# Side-chain choices for a minibinder against a DUF3870 domain-containing protein

This site on a DUF3870 domain-containing protein from Fusobacteriaceae poses a problem of mixed chemistry. Its largely helical surface sets nonpolar side chains among lysines and acidic residues, and covering any part of it means displacing water near charged groups.

Target sequence: MKEKYIVGTAKTSIDNAITKNYNSFFVGFIIDENGKILDVEASAILKITNDFIKKIFVGKDFIKDFEEISSIILKNYLGSSQKSIIVAYKDAIKKYNQSAN

The starting design is a helical minibinder of 89 residues: GLSPEEAEEAEINANAEAVAPFYEAEVEEAREWKREAEVGTPAERRELLKQARIMFDKFVAISARSAKNPNVKRLHKQFAQVVEEIAQQ

The predicted pose of the binder on its target:
């Protein structure tokens, strides 16, 4: 299988006292061999939230489009998890770079 | 108006400025690693240096399109200096 699955994590304000998963925000990525985002899903409850997240990310370059994608999130994603998506995305990139070596 | 090239450059700079606070947070995280390295064992310092280099390479990669932006240049220099300071311990 040439695709990679990578999960980035962002901690919420109460994660510092408890490292349990219900206070963490997750974003999973499926990425092809060329670094293109094939699919994305966050630990958001509403289907429409993840439909919107897919519109932002799918088809873009996982690394090269970071600034463009994050700018779109800041401008157009008007939910409480806005910054958490960006933090989780950065964490996923870190994990991806570690796995490349 | 702007030429297509000028419009693209303006958009690249706008995107970089929008995410600059996230880049500043990464530089501050590297400074925390430097402080940990100052009091750490030699093995801990080597691991912190490895982490700092991975993060710096990531930072350069995600900001490559905006490398000419003055804030990005400044933050690249600040991060590189922190990595060098860890390496010199």
């Amino acid at each position: 299988m040439k695709e990679k699955y990578i999960v980035g994590t962002a901690k919420t304000s109460i994660d510092n006292a408890i490292t349990k998963n219900y206070n963490s925000f997750f974003v999973g990525f499926i990425i092809d061999e060329n670094g293109k985002i094939l699919d994305v899903e966050a630990s958001a409850i509403l289907k429409i939230t993840n439909d919107f997240i897919k519109k932002i990310f799918v088809g873009k370059d996982f690394i090269k489009d970071f600034e463009e994608i994050s700018s779109i999130i800041l401008k157009n994603y008007l939910g409480s998890s806005q910054k958490s998506i960006i933090v989780a995305y950065k964490d996923a990139i870190k994990k991806y770079n570690q796995s490349a070596n | 108006g702007l030429s297509p090239e000028e419009a693209e450059e303006a958009e690249i700079n706008a995107n970089a400025e929008a995410v600059a606070p996230f880049y500043e947070a990464e530089v501050e995280e590297a400074r925390e690693w430097k402080r940990e390295a100052e009091v750490g064992t030699p093995a801990e310092r080597r691991e912190l240096l490895k982490q700092a280099r991975i993060m710096f390479d990531k930072f350069v990669a995600i900001s490559a399109r905006s490398a000419k932006n003055p804030n990005v240049k400044r933050l690249h220099k600040q991060f590189a200096q922190v990595v060098e300071e860890i390496a010199q311990q």

Every structure here is computed, and every effect reflects a model's assessment of the interface rather than a measurement. Each step applies one or more substitutions to the template, the best design so far, and is compared with it. Substituted residues always belong to the binder.

## 1. Phe22→Leu + Glu26→Lys + Ser66→Met

Phe22→Leu + Glu26→Lys + Ser66→Met is predicted to be strongly deleterious, and the variant has no reliable placement on the target. In the template, Phe22 of helix 1 lies against the target's Leu74, Lys83, Ile86 and Val87. Nearby Glu26 forms a salt bridge with target Lys90, and loop residue Ser66 hydrogen-bonds to target Glu67. A smaller hydrophobe, a reversed charge and a lost hydroxyl could each contribute.

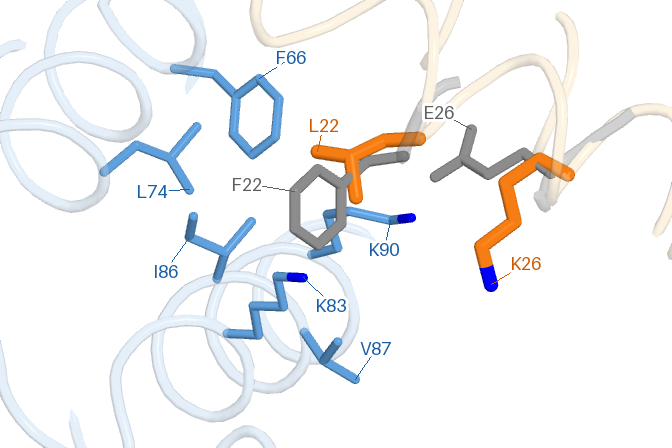
Phe22→Leu and Glu26→Lys are overlaid on the template's pose, with old side chains gray, new ones orange and target residues, including Leu74, Ile86 and Lys90, blue. These views use one predicted model apiece and draw its polar contacts as dashes; a bond that most other predictions lack is treated as absent in the text.

## 2. Asn15→Arg

Asn15→Arg leaves predicted affinity about the same and is not kept. In helix 1, arginine retains asparagine's contacts with the target's Glu67, Glu68 and Ser71 but loses the hydrogen bond to Ser71. A like-charge approach between binder Glu11 and target Glu68 also disappears, so a loss and a gain may cancel.

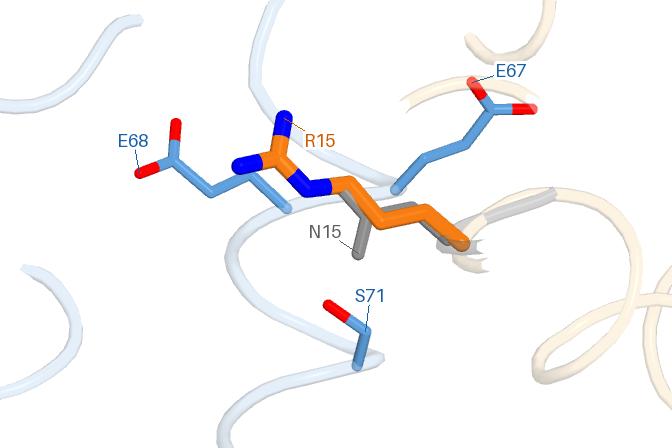
Asn15→Arg is shown beside target Glu67, Glu68 and Ser71.

## 3. Ile62→Asn

With Ile62→Asn, predicted affinity decreases sharply. From helix 2, isoleucine reaches the target's Phe66 and Ile93. Asparagine keeps the Phe66 contact and hydrogen-bonds to the backbone of target Ile63, but loses Ile93. Binder Phe22 and Ile54 also lose touch with target Leu74 and Gln98, respectively. The new hydrogen bond apparently cannot replace the nonpolar packing.

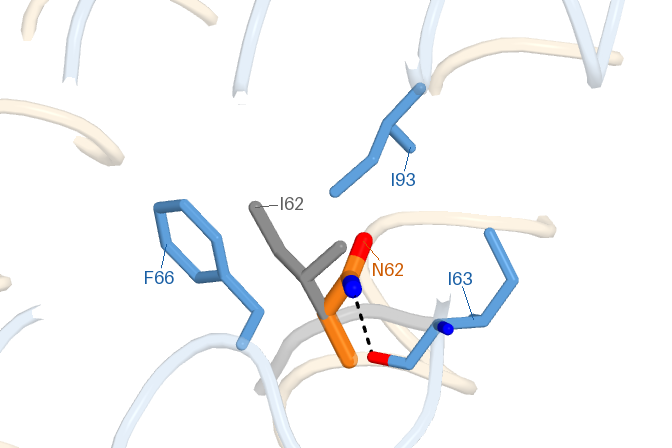
Ile62→Asn appears with target Ile63, Phe66 and Ile93.

## 4. Asn15→Gln + Phe22→Ile + Ser63→Gly

Asn15→Gln + Phe22→Ile + Ser63→Gly gives a much poorer predicted binder. Ile22 touches the target's Ile86 and Lys90 but misses Leu74, Lys83 and Val87, which the ring reaches. Gln15 loses the hydrogen bond to target Ser71, while position 63 in helix 2 still only grazes target Glu67. Reduced coverage at position 22 is a plausible cause, though the lost bond and glycine's tendency to loosen helices may share the blame.

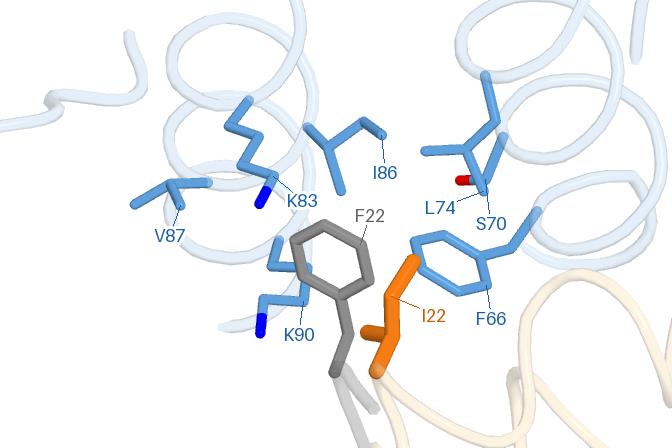
Phe22→Ile is drawn among target residues including Leu74, Lys83, Ile86, Val87 and Lys90.

## 5. Ala16→Val

Ala16→Val is predicted to be neutral, and alanine stays. Either side chain at this helix 1 position makes only marginal contact with target Glu67, so the added bulk seems to find little to engage.

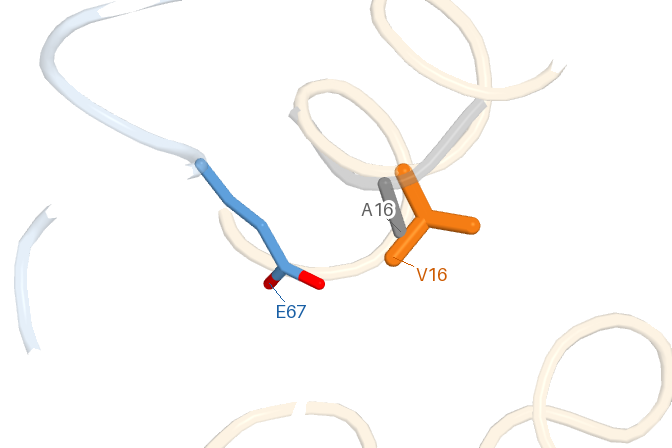
Ala16→Val is shown with target Glu67.

## 6. Asn15→Lys + Tyr23→Val + Arg65→Gln

Predicted affinity falls steeply with Asn15→Lys + Tyr23→Val + Arg65→Gln, and the modelled arrangement becomes uncertain. In the template, Tyr23 of helix 1 rests against the target's Phe66 and Glu67 and hydrogen-bonds to the latter. Loop residue Arg65 pairs with target Asp65, and Asn15 bonds to target Ser71. All these interactions are put at risk together, so their costs cannot be separated.

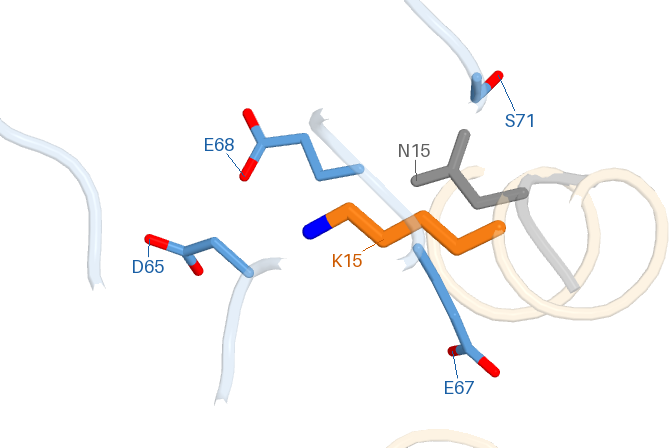
Asn15→Lys is superimposed on the template's pose near target Asp65, Glu67, Glu68 and Ser71.

## 7. Val39→Thr + Ala61→Gly + Arg65→Lys

Val39→Thr + Ala61→Gly + Arg65→Lys yields a comparable predicted binder and is not carried forward. Lysine preserves arginine's contact with target Lys64 and its salt bridge with target Asp65, suggesting that either cation can serve. Before and after, position 39 in helix 1 has no consistent target contact, and position 61 in helix 2 just brushes target Ile63.

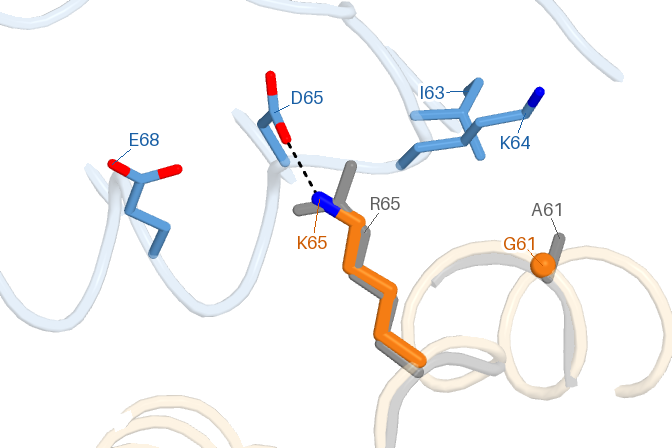
Arg65→Lys and Ala61→Gly appear with target Ile63, Lys64, Asp65 and Glu68.

## 8. Asn15→Arg + Glu26→Leu + Ile62→Lys

Asn15→Arg + Glu26→Leu + Ile62→Lys is predicted to be severely deleterious, leaving no dependable model of the complex. Since Arg15 alone is neutral, suspicion falls on the other substitutions. Leu26 cannot form the salt bridge with target Lys90, and Lys62 introduces a charge where isoleucine meets the target's Phe66 and Ile93.

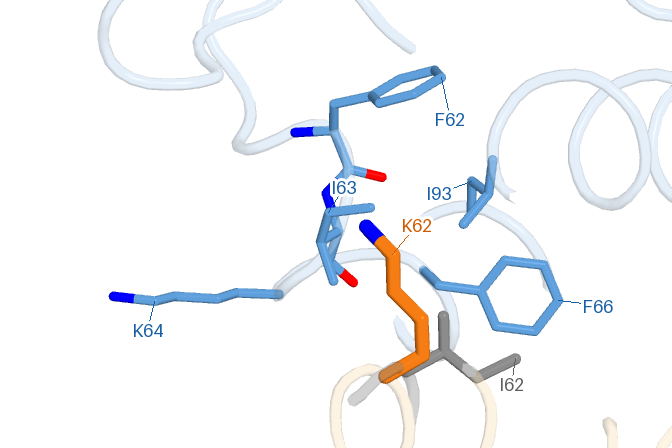
Ile62→Lys is overlaid on the template's pose among target residues including Ile63, Phe66 and Ile93.

## 9. Glu26→Asp

Glu26→Asp increases predicted affinity, and the variant becomes the template. Aspartate keeps the salt bridge with target Lys90 while giving up glutamate's packing against that residue. The shorter acid may hold the charge pair at a lower cost in flexibility, although the contacts alone do not explain the gain.

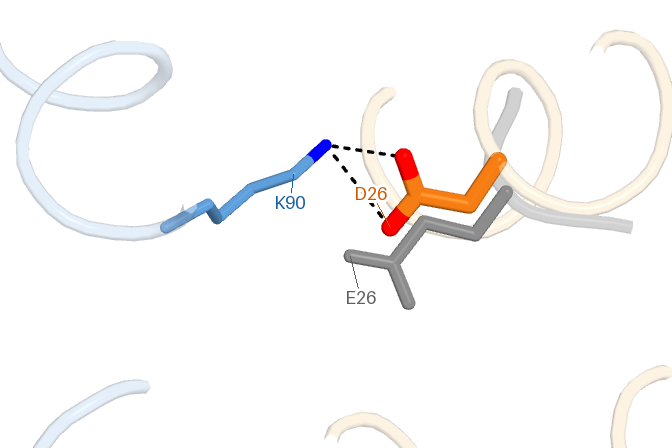
Glu26→Asp is shown beside target Lys90.

## 10. Tyr23→Arg

Tyr23→Arg makes a far poorer predicted binder. Arginine forms a salt bridge with target Glu67 in place of tyrosine's hydrogen bond, but the packing against target Phe66 and Glu67 is gone. The ring's broad surface appears to be worth more here than a complementary charge.

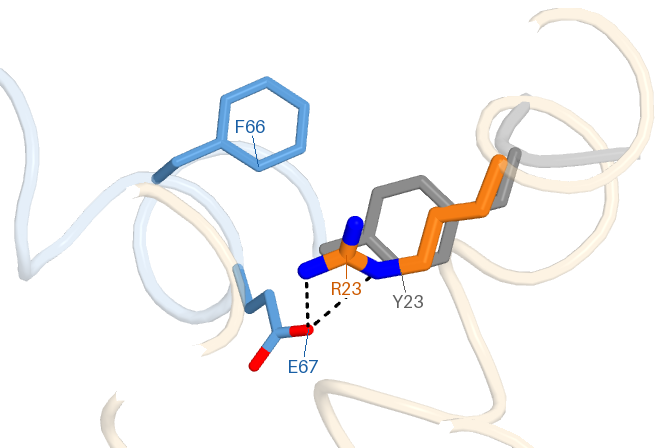
Tyr23→Arg is drawn with target Phe66 and Glu67.

## 11. Phe22→Glu + Asp26→Glu + Ser63→Lys

With Phe22→Glu + Asp26→Glu + Ser63→Lys, predicted affinity decreases greatly, and the binder cannot be placed with confidence. Glu22 would put a carboxylate where the ring covers the target's Leu74, Ile86 and Val87, probably at a high desolvation cost. Glu26 reverses step 9. Lys63 replaces a serine that scarcely reaches target Glu67, and its own effect is unknown.

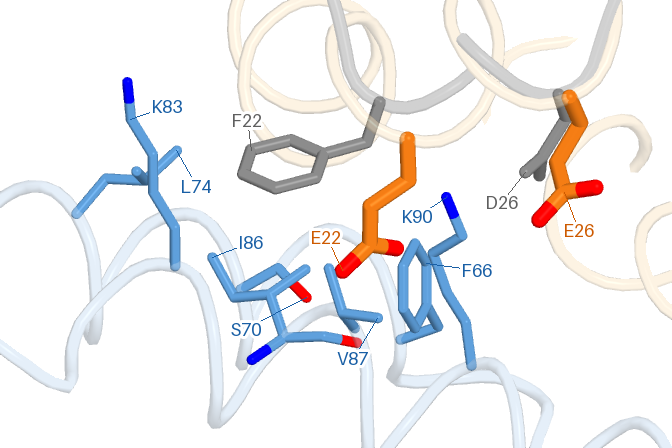
Phe22→Glu and Asp26→Glu are superimposed on the template's pose near target residues including Leu74, Ile86, Val87 and Lys90.

## 12. Ala61→Met

The predicted effect of Ala61→Met is neutral, so the template is unchanged. Alanine hardly reaches target Ile63, whereas methionine lies against both Ile63 and Asn97 of the target. The added contact may only repay the cost of ordering a flexible side chain.

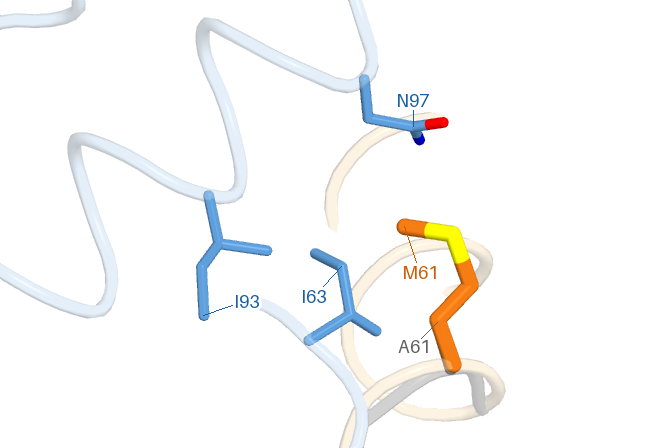
Ala61→Met appears with target Ile63, Ile93 and Asn97.

## 13. Ser66→Arg

Ser66→Arg is predicted to be highly deleterious, and no trustworthy binding geometry emerges. The template's serine hydrogen-bonds to target Glu67. Arginine could in principle pair with that acid, so the result suggests that this loop position lacks the room or orientation for a long side chain.

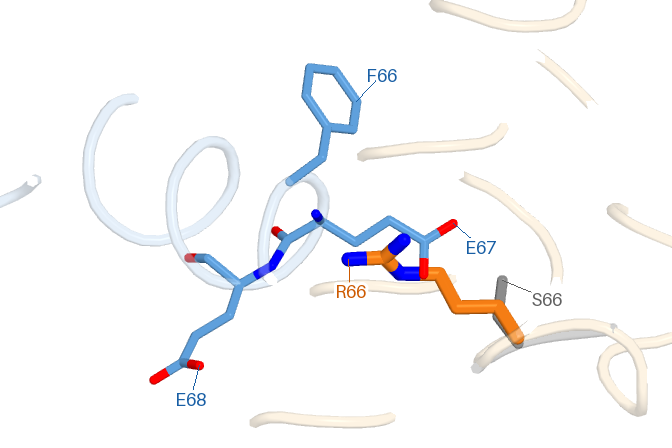
Ser66→Arg is overlaid on the template's pose beside target Phe66, Glu67 and Glu68.

## 14. Ser66→His

Ser66→His lowers predicted affinity drastically and leaves the binder's placement unresolved. Histidine can donate a hydrogen bond, but its ring probably cannot reproduce serine's close approach to target Glu67. A size limit would also fit the arginine result and the methionine variant in step 1.

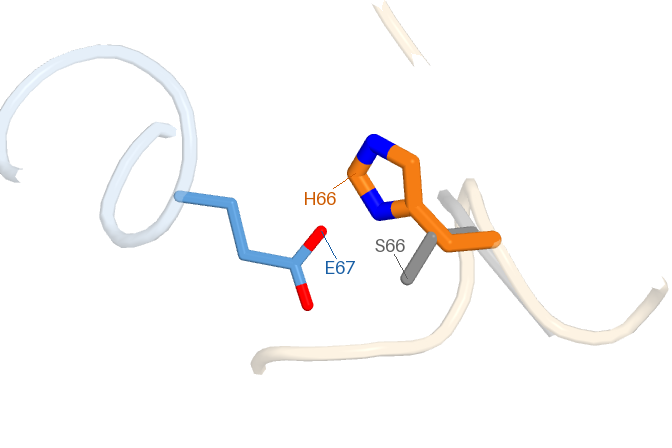
Ser66→His is shown with target Glu67.

## 15. Lys58→Val

Lys58→Val gives a better predicted binder and is carried forward. In helix 2, lysine contacts the target's Ile93 and Lys94, while valine here touches only Lys94. Binder Ile62 gains contact with target Lys90, although Phe22 loses its backbone hydrogen bond to that lysine and Tyr23 loses contact with target Phe66. The benefit may come from removing a positive charge beside the target's lysines.

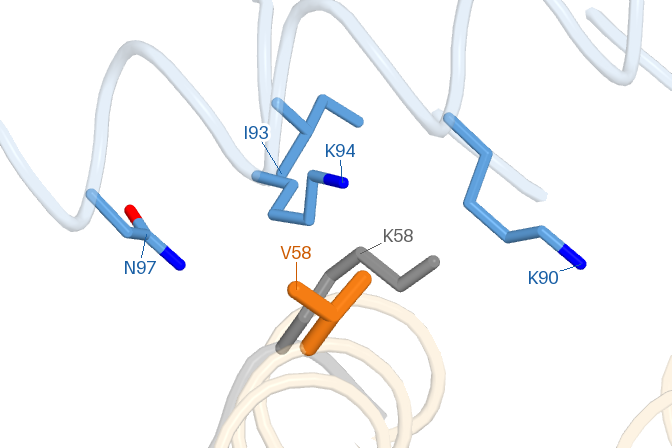
Lys58→Val is drawn with target Lys90, Ile93, Lys94 and Asn97.

## 16. Ile54→Asn + Met55→Ser + His76→Lys

Ile54→Asn + Met55→Ser + His76→Lys is predicted to be beneficial, and all three substitutions enter the template. Ile54 in helix 2 leans on the target's Lys94 and Gln98. Asparagine hydrogen-bonds to the backbone of both and to target Asn97, while staying against Gln98. Position 55 remains at the fringe of target Lys94, and position 76 in helix 3 has no persistent target contact.

Elsewhere, binder Asp26 gains a salt bridge with target Lys94, the Phe22 and Tyr23 interactions lost in step 15 return, and Asn15 loses contact with target Glu68. The Asn54 hydrogen bonds are a plausible source of the gain, but no variant isolates them.

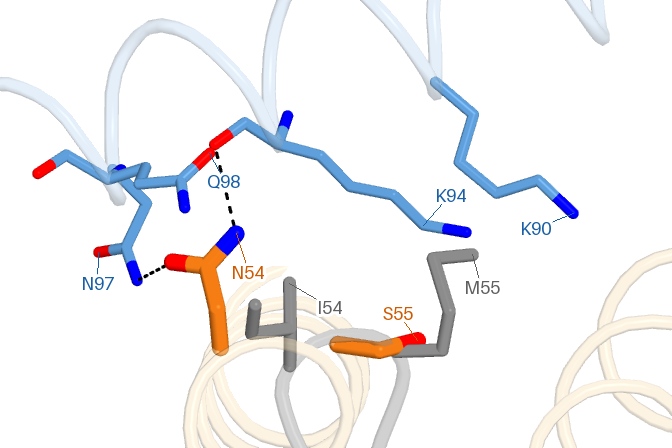
Ile54→Asn and Met55→Ser appear with target Lys90, Lys94, Asn97 and Gln98.

## 17. Glu36→Arg

Predicted affinity is essentially unchanged by Glu36→Arg, and glutamate stays. Neither residue at this helix 1 position makes lasting contact with the target, which probably explains why the charge reversal is tolerated.

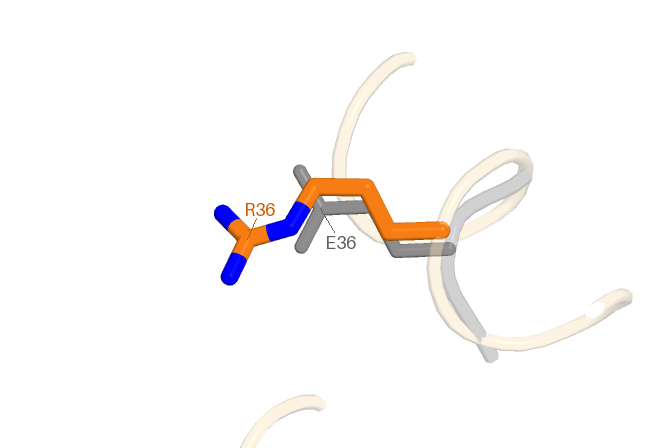
Glu36→Arg is shown with no target residue near enough to draw.

## 18. Ile62→Arg

Ile62→Arg decreases predicted affinity and is not kept. Arginine retains the contacts with target Phe66, Lys90 and Ile93, but brings its positive charge close to Lys90. Binder Asp26 and Glu29 lose their salt bridges with target Lys94, and packing against Lys90 shifts from Asp26 to Phe22. Arginine's aliphatic stem seems to stand in for isoleucine while its charge disturbs the neighbouring ion pairs.

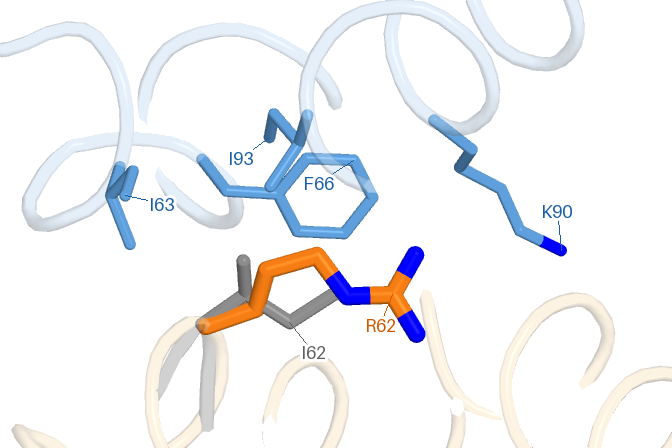
Ile62→Arg is drawn among target Ile63, Phe66, Lys90 and Ile93.

## The resulting design and what the target wants

The best design is the template from step 16, a far better predicted binder than the start, with a confidently modelled interface. It carries Glu26→Asp + Ile54→Asn + Met55→Ser + Lys58→Val + His76→Lys.

Final sequence: GLSPEEAEEAEINANAEAVAPFYEADVEEAREWKREAEVGTPAERRELLKQARNSFDVFVAISARSAKNPNVKRLKKQFAQVVEEIAQQ

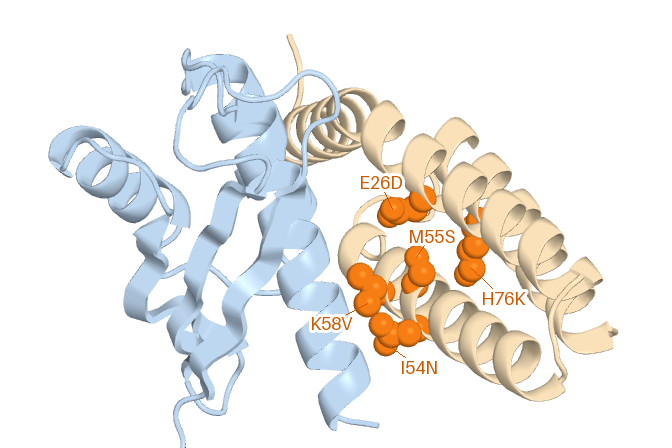
The whole final complex is shown with the target pale blue, the binder pale orange and side chains that differ from the start as orange spheres.

The predictions favor an aromatic and aliphatic core on the binder. Phe22 covers the target's Leu74, Ile86 and Val87, Tyr23 meets target Phe66 and Glu67, and Ile62 spans target Phe66 and Ile93. Every variant altering these positions is a poorer predicted binder, although Phe22 is changed only alongside other residues.

Around that core, the predictions favor acidic or uncharged side chains facing the target's Lys90 and Lys94: a short acid at binder position 26, supported by Glu29, and valine at 58. Asn54 appears well suited to the polar groups around target Asn97 and Gln98, with the caveat that it arrives with other substitutions. In the binder's loop, arginine or lysine at 65 pairs with target Asp65, and the small Ser66 bonds to target Glu67.

The changes to avoid, according to these predictions, are loss of either aromatic ring, a polar or charged residue at 62, bulk at 66, and positive charge beside target Lys90 and Lys94. Binder positions 15, 16, 36, 39 and 61 each tolerate at least one substitution, but show no predicted gain from it.